# Mutating a minibinder against a Streptomyces nuclear transport factor 2 family protein

Our target was a nuclear transport factor 2 family protein from Streptomyces: MSVAATIRQISALGEEMPSPDLRRASFEEFLDGMHHADVTKISRRLAENVVLNSPILEEAISGREKATALLEKLSSLADDFTVHQILVGETQLAASFGLRVGETALDGIDYARFDADNNIVELSVYWRPLPRIVEMQQHFASALGAPALELVIKE

We began with a helical minibinder of 68 residues: MEELLRLFRDLSEIGKENGSPPSALEIFERYYEEAKRSGDPELAIKYLREIFRYLEPEVRREFVKRYS

This is the structural model for those sequences.
């Protein structure tokens, strides 16, 4: 069998889901990019049509370019982004993590769905607790073109 | 089968040169060893396709161009 025929056989695209092993490797590369503020690793593992659901913006962010820009800003401002554990679902992955910017530290979950090429097609980010979320939003407000928020405790 | 096994090496080297993480490279090696042990060309092609789909689209296109 010729090399050309073999290449055609392995390059034929199907609709079968990718293997769980390589899906995890894709997610780990993305998370390593976030840990090191490596924009190439971040962008490389996002699908072109990715949807990013931010913990602080109401509107979803669509497309690799916009999602990469936001994630790069976050990872660059962060003094620490550390994954604690990866949770494996049937087709989804999640990662628990800690995030710190200056004196503001919070915990979060990244929840990811993947396309047939093992790229993140949807990324949903959840943070807690509320007071640290507001502080974190304040760190990003200028970069987001948004007003800084504040908590008011009603008595 | 020999030709299929050589393609594993080629794809693994391309992955390494293009920054595939150590965890992915370990999986590529496992796929190679399982395919080699099995002697099954269909398993080898299945694994090669999975590695190929893992690679970035531009890397995949360049690999195909080299061998078309």

The site on the target included a helix bearing Ile7, Ile10 and Ser11, a loop with Glu16 and Ser19, and a helical stretch from Asp21 to Glu29, along with Arg44, Arg45 and Asp117. All the structures and binding effects here were computed, not measured.

Each trial was compared with the baseline, the best design so far, and its mutations were carried forward only if it did better. The starting binder could not be placed reliably on the target.

## Trial 1: L7Q+Y54K

The binder's Leu7, in helix 1, became glutamine, and its Tyr54, in helix 3, became lysine. Neither had known contacts. With both introduced, predicted affinity fell. The variant's placement was also uncertain, so contacts could not explain why.

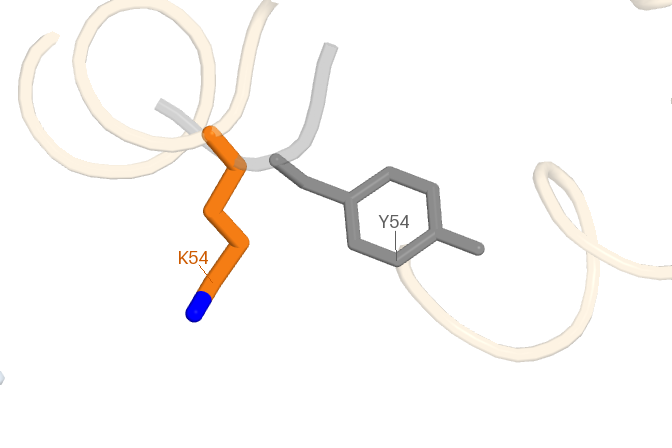
Y54K is shown with the old binder laid onto the new pose, the old side chain gray and the new orange, and no target residue (otherwise blue) near enough to draw. Each close-up shows one of several predicted models, with close polar atoms joined by dashes; the text follows the consensus of the predictions, so the two can differ.

## Trial 2: A24R+Y31F

In the binder's helix 2, Ala24 became arginine and Tyr31 lost its hydroxyl, both without established partners. The pair probably left the binder holding less tightly, according to the prediction. No dependable pose emerged, and neither mutation could be singled out.

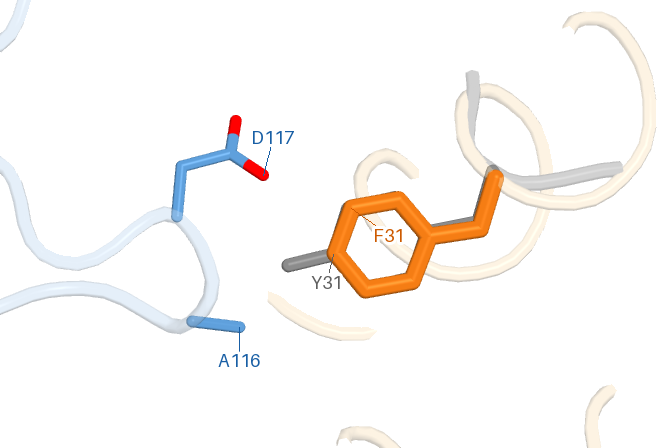
Y31F appears near target Ala116 and Asp117, with the old binder laid onto the new pose.

## Trial 3: Y54L

Binder Tyr54, its partners still unknown, now changed alone to leucine. This gave a lower predicted affinity. The complex remained unresolved, but the result suggested that a hydrophobic side chain alone could not stand in for tyrosine.

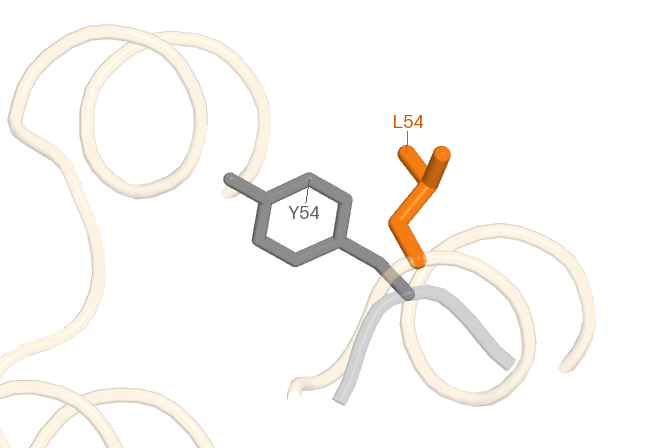
Y54L is shown with the old binder laid onto the new pose and no target residue within drawing range.

## Trial 4: F52N+R53K

Next, the binder's Phe52 and Arg53, helix 3 neighbours with no assignable contacts, became asparagine and lysine. The variant was predicted to engage the target less strongly than the baseline. Losing a large nonpolar ring may have mattered, though we had no trustworthy structure to confirm it.

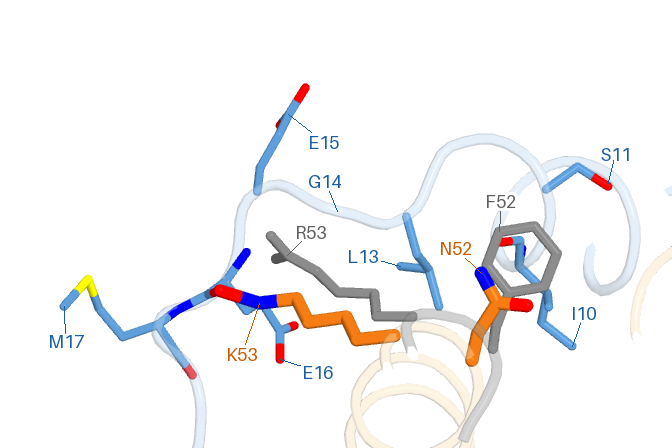
F52N+R53K is shown with target Ile10, Ser11 and Leu13 through Met17.

## Trial 5: F28V

Binder Phe28, in helix 2 and also without defined contacts, shrank to valine. In the computation, this seemed to hurt binding. The pose stayed uncertain. Valine fills less space and favors helices less, either of which could have contributed.

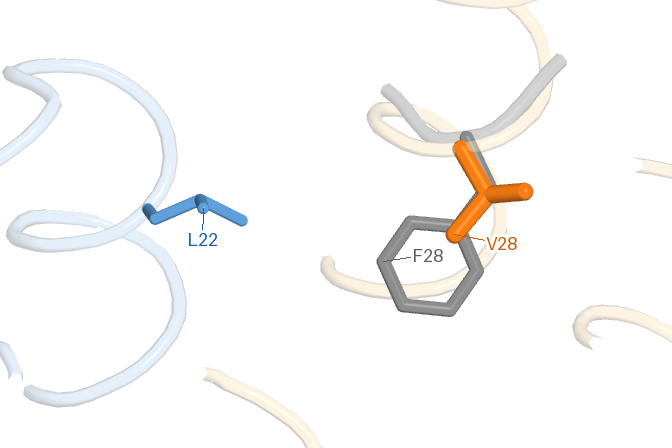
F28V is shown beside target Leu22.

## Trial 6: L48M+R49K

In helix 3, the binder's Leu48 became methionine and its Arg49 lysine, neither having a known partner. With these introduced, predicted affinity rose, and the variant became the baseline.

We now had a credible pose, with both new residues resting against target Ile10. Flexible methionine and the hydrocarbon stem of lysine may have fitted well around that branched side chain, although their contributions could not be separated.

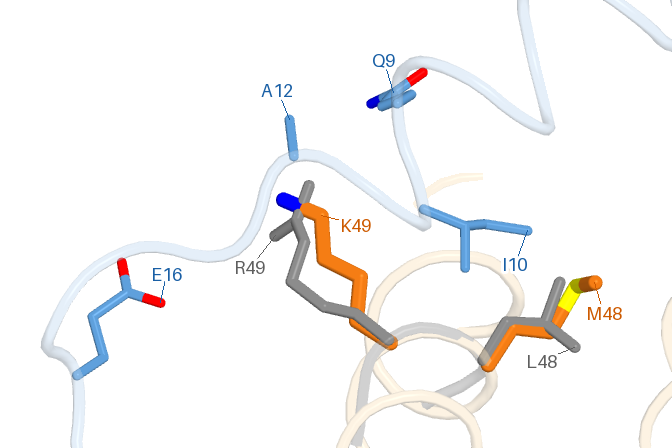
L48M+R49K is shown with target Gln9, Ile10, Ala12 and Glu16.

## Trial 7: E50R

Binder Glu50, which lay against target Ser19 and hydrogen-bonded to it, became arginine. This was expected to leave the binder holding far less tightly. The reliable pose disappeared, plausibly because a hydrogen-bond acceptor had given way to a longer, positively charged donor.

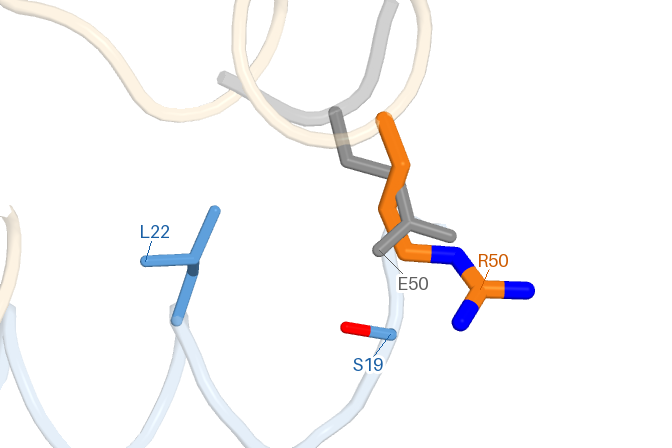
E50R is laid onto the earlier pose beside target Ser19 and Leu22.

## Trial 8: L4F+E50R

Here binder Leu4, which only grazed target Thr6, became phenylalanine, while Glu50, the partner of target Ser19, again became arginine. The combination gave a severely compromised predicted affinity. No clear pose remained, so the added ring evidently did not compensate for E50R.

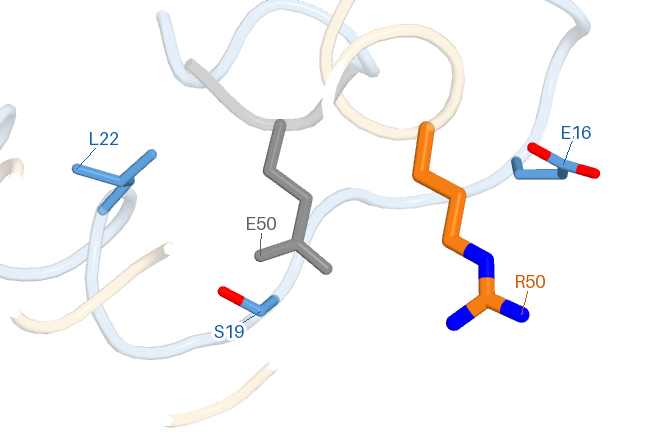
E50R is laid onto the earlier pose with target Glu16, Ser19 and Leu22.

## Trial 9: I27R

Arginine replaced the binder's Ile27, which sat in helix 2 against target Asp21 and Leu22. The variant was predicted to engage the target much less strongly than the baseline, and it could no longer be placed. You might have expected a salt bridge to the aspartate, but compact nonpolar packing apparently mattered more.

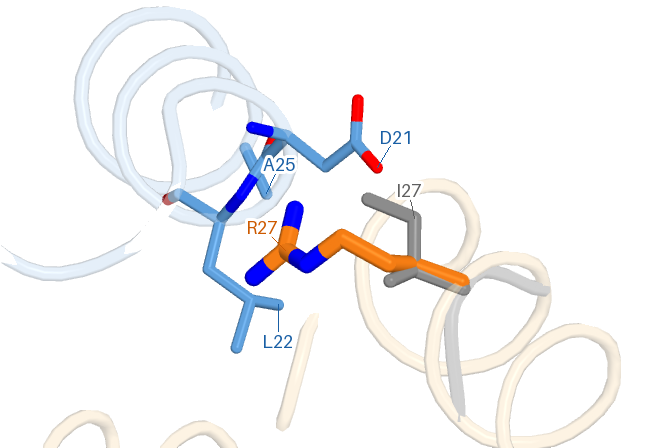
I27R is laid onto the earlier pose near target Asp21, Leu22 and Ala25.

## Trial 10: F52Y+E56Q+V64L

Three binder residues changed together. Phe52 had touched target Ile10, Ser11 and Leu13, Glu56 had formed a salt bridge with target Arg44, and Val64 had met target Ile7. Tyrosine, glutamine and leucine in their places seemed to hurt modelled binding badly. The pose became unreliable. The added hydroxyl may have been hard to bury, but this trial did not isolate it.

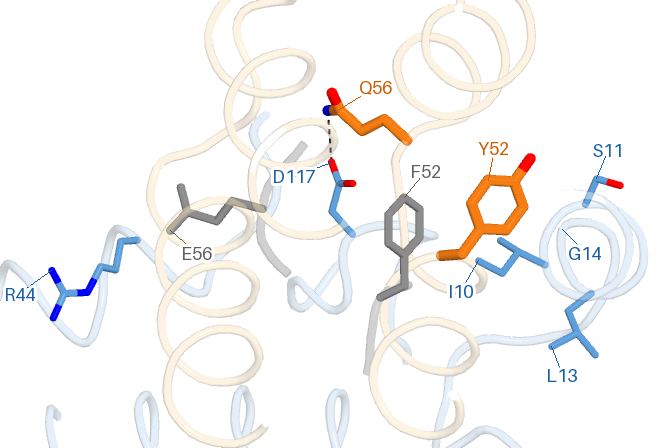
F52Y+E56Q is shown with target residues including Ile10, Ser11, Leu13 and Arg44.

## Trial 11: F52N

This time only binder Phe52 changed, trading its ring against target Ile10, Ser11 and Leu13 for asparagine. With that mutation, predicted affinity fell sharply, and the defined pose was lost. A small polar amide probably could not cover the largely hydrophobic patch.

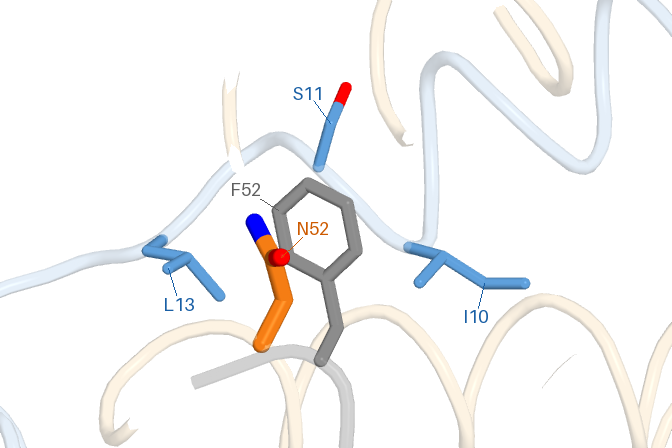
F52N is laid onto the earlier pose beside target Ile10, Ser11 and Leu13.

## Trial 12: E50R+F52Y+V64L

These mutations altered binder Glu50 at target Ser19, binder Phe52 at the target's Ile10 patch, and binder Val64 at target Ile7. By the prediction, they probably left binding far weaker. No contacts could be assigned. E50R had been very costly alone, so we learned little about its companions.

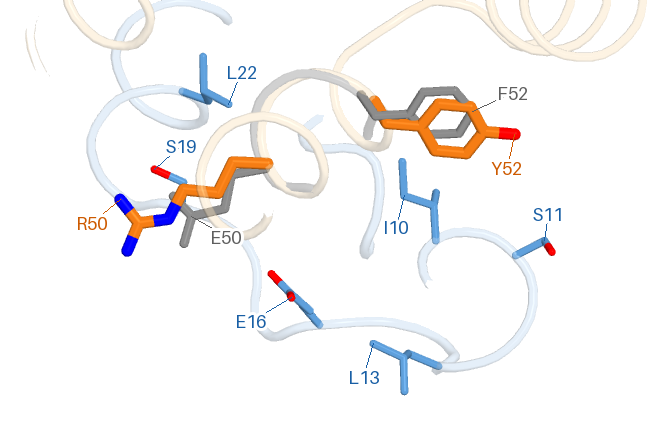
E50R+F52Y is shown with target Ile10, Ser11, Leu13, Glu16, Ser19 and Leu22.

## Trial 13: R6E+E50L

Binder Arg6, with no consistent target contact, became glutamate, and binder Glu50, bonded to target Ser19, became leucine. Together they gave a much lower computed affinity and an uncertain pose. Leucine's side chain, like arginine's, cannot accept a hydrogen bond, which suggested a shared cause, although R6E may have contributed.

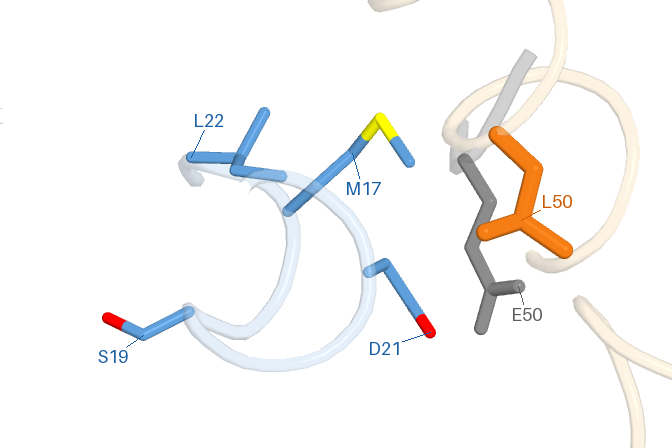
E50L is shown with target Met17, Ser19, Asp21 and Leu22.

## Trial 14: E3D+F52W+E56D

Two binder glutamates shortened to aspartate: Glu3, with no regular partner, and Glu56, paired with target Arg44. Binder Phe52, on the target's Ile10 patch, grew to tryptophan. The variant was predicted to engage far less strongly than the baseline. Without a settled pose, crowding by the larger ring and a shorter reach to the arginine remained guesses.

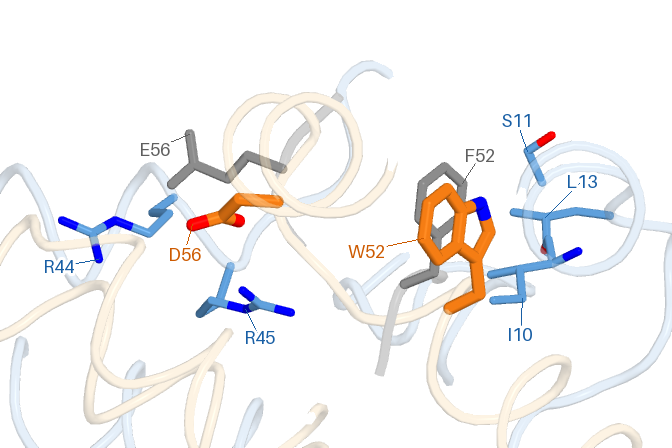
F52W+E56D is laid onto the earlier pose with target Ile10, Ser11, Leu13, Arg44 and Arg45.

## Trial 15: S20V+I27V+E56Q

Valine replaced both binder Ser20, a loop residue with no lasting target contact, and binder Ile27, which touched target Asp21 and Leu22. Glutamine replaced binder Glu56, the salt-bridge partner of target Arg44. The set seemed to help predicted binding and became the baseline.

On the binder, Val20 still had no regular partner, Val27 kept isoleucine's contacts, and Gln56 lay against target Arg44, hydrogen-bonding to its backbone. The backbone of binder Tyr54 gained a hydrogen bond to target Arg45, while binder Arg53 lost one to the backbone of target Glu16. The new bonds may have outweighed the losses, but no single mutation could take the credit.

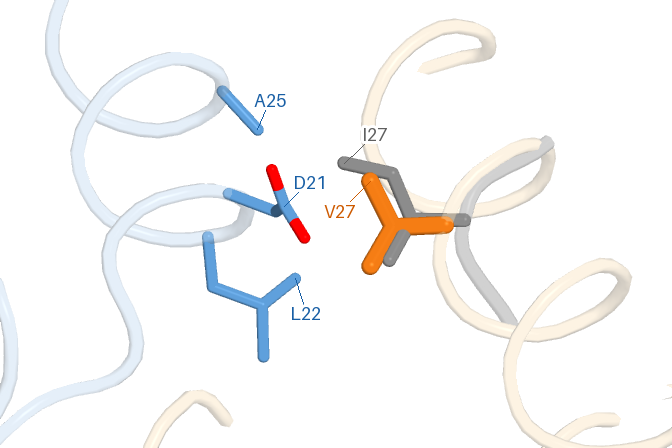
I27V is shown with target Asp21, Leu22 and Ala25.

## Trial 16: F52W+F63Y

Binder Phe52, now against target Ser11 and Leu13, became tryptophan, and binder Phe63, against target Ile7 and Ile10, became tyrosine. With both introduced, predicted affinity fell.

The tryptophan touched target Ile10 and Ser11, while the tyrosine kept only Ile7. Despite gains elsewhere, binder Leu7 and Val64 left target Ile7, and binder Arg53 lost its hydrogen bond to the backbone of target Gly14. The bulkier side chains may have loosened the neighbouring packing.

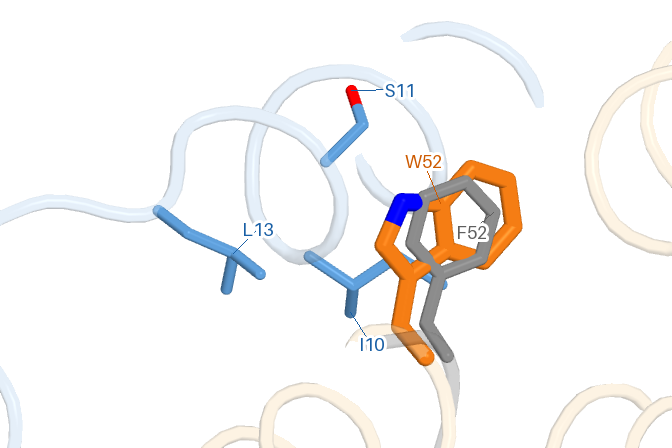
F52W is shown with target Ile10, Ser11 and Leu13.

## Trial 17: M48I+K49V

Binder Met48, resting on target Ile10, became isoleucine. Binder Lys49, which touched target Gln9 and Ile10 and formed a salt bridge with target Glu16, became valine. The pair was expected to leave the binder holding much less tightly.

Both new residues still met target Ile10, and valine also reached Leu13, but the salt bridge was gone. Among other shifts, binder Ser23 lost its hydrogen bond to target Glu28. The missing charge, or two beta-branched residues side by side in a helix, could have been responsible.

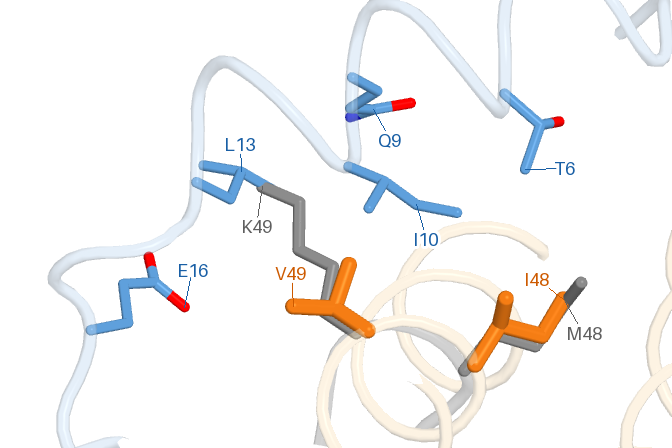
M48I+K49V is shown with target Thr6, Gln9, Ile10, Leu13 and Glu16.

## Trial 18: Q56N+V64M

Binder Gln56, bonded to the backbone of target Arg44, shortened to asparagine, and binder Val64, on target Ile7, became methionine. These gave a reduced predicted affinity.

Methionine kept target Ile7 and added Ser11, but asparagine only brushed target Arg44 and Arg45, probably being too short for the backbone bond. The hydrogen bond from binder Ser23 to target Glu28 also disappeared.

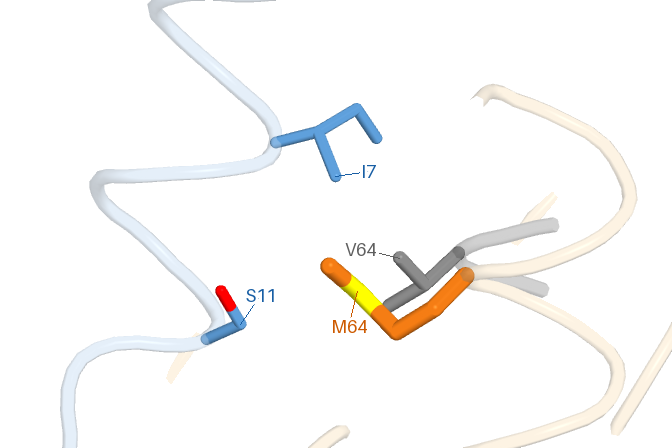
V64M is shown with target Ile7 and Ser11.

## Trial 19: P21G

Binder Pro21, in a loop lying against target Glu29, became glycine. The variant was predicted to engage the target far more strongly than the baseline, and replaced it.

Glycine hardly reached target Glu29, but binder Ser23 now met target Ala25, binder Tyr31 met target Leu22, and binder Tyr54 hydrogen-bonded to the backbone of target Ser26. Binder Glu50 lost a hydrogen bond to target Ser19, though it was bonded to that residue's backbone in the new complex. Freeing the loop from proline's rigid ring probably let the helices settle more closely.

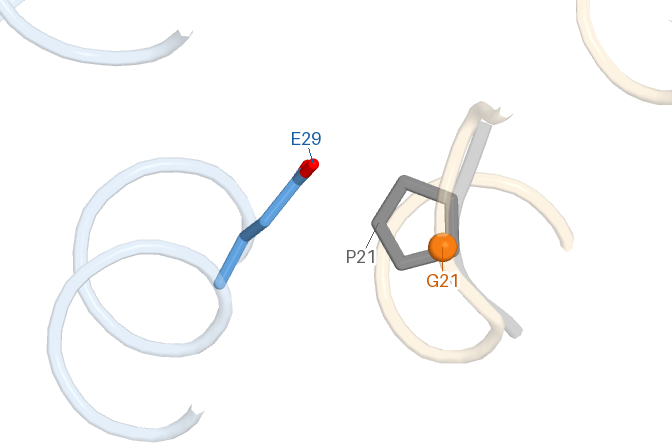
P21G is shown beside target Glu29.

## What the target wanted from a binder

The best design overall carried S20V+P21G+I27V+L48M+R49K+E56Q. It had a confidently modelled interface and was predicted to bind far better than the start.

Its sequence was: MEELLRLFRDLSEIGKENGVGPSALEVFERYYEEAKRSGDPELAIKYMKEIFRYLQPEVRREFVKRYS

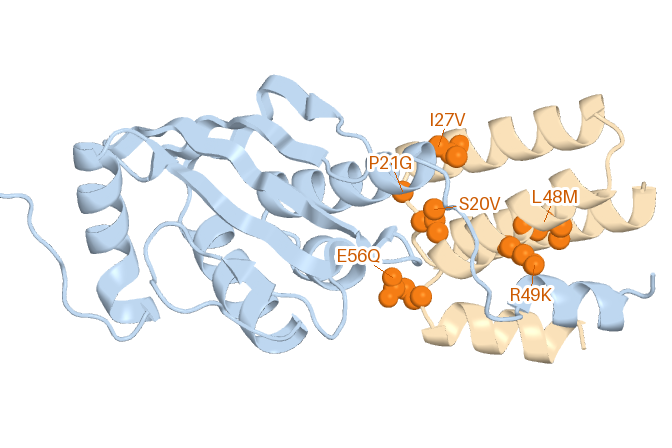
The whole final complex is shown with the target pale blue, the binder pale orange and the side chains that differ from the start as orange spheres.

The predictions favored nonpolar cover for target Ile7 and Ile10. The binder's Leu7, Phe63, Val64 and Tyr67 covered the former, and its Met48, Lys49 and Phe52 the latter. They also favored a compact hydrophobic residue at binder position 27, joined by binder Phe28, Tyr31 and Tyr54 around target Leu22.

Around these patches, the favored design used polar side chains with enough reach. Binder Lys49 paired with target Glu16, binder Glu50 with target Ser19, and binder Gln56 with the backbone of target Arg44. The binder's Arg30 formed a salt bridge with target Asp21, as its Arg53 and Arg60 did with target Asp117. Flexible glycine at binder position 21 gave the only gain traced to one mutation.

The predictions argued against arginine at binder positions 27 and 50, and against removing the rings at 28, 52 and 54. Less certainly, because these came in combinations, they disfavored bulkier aromatics at 52, beta-branched residues at 48 and 49, and shorter side chains at 56.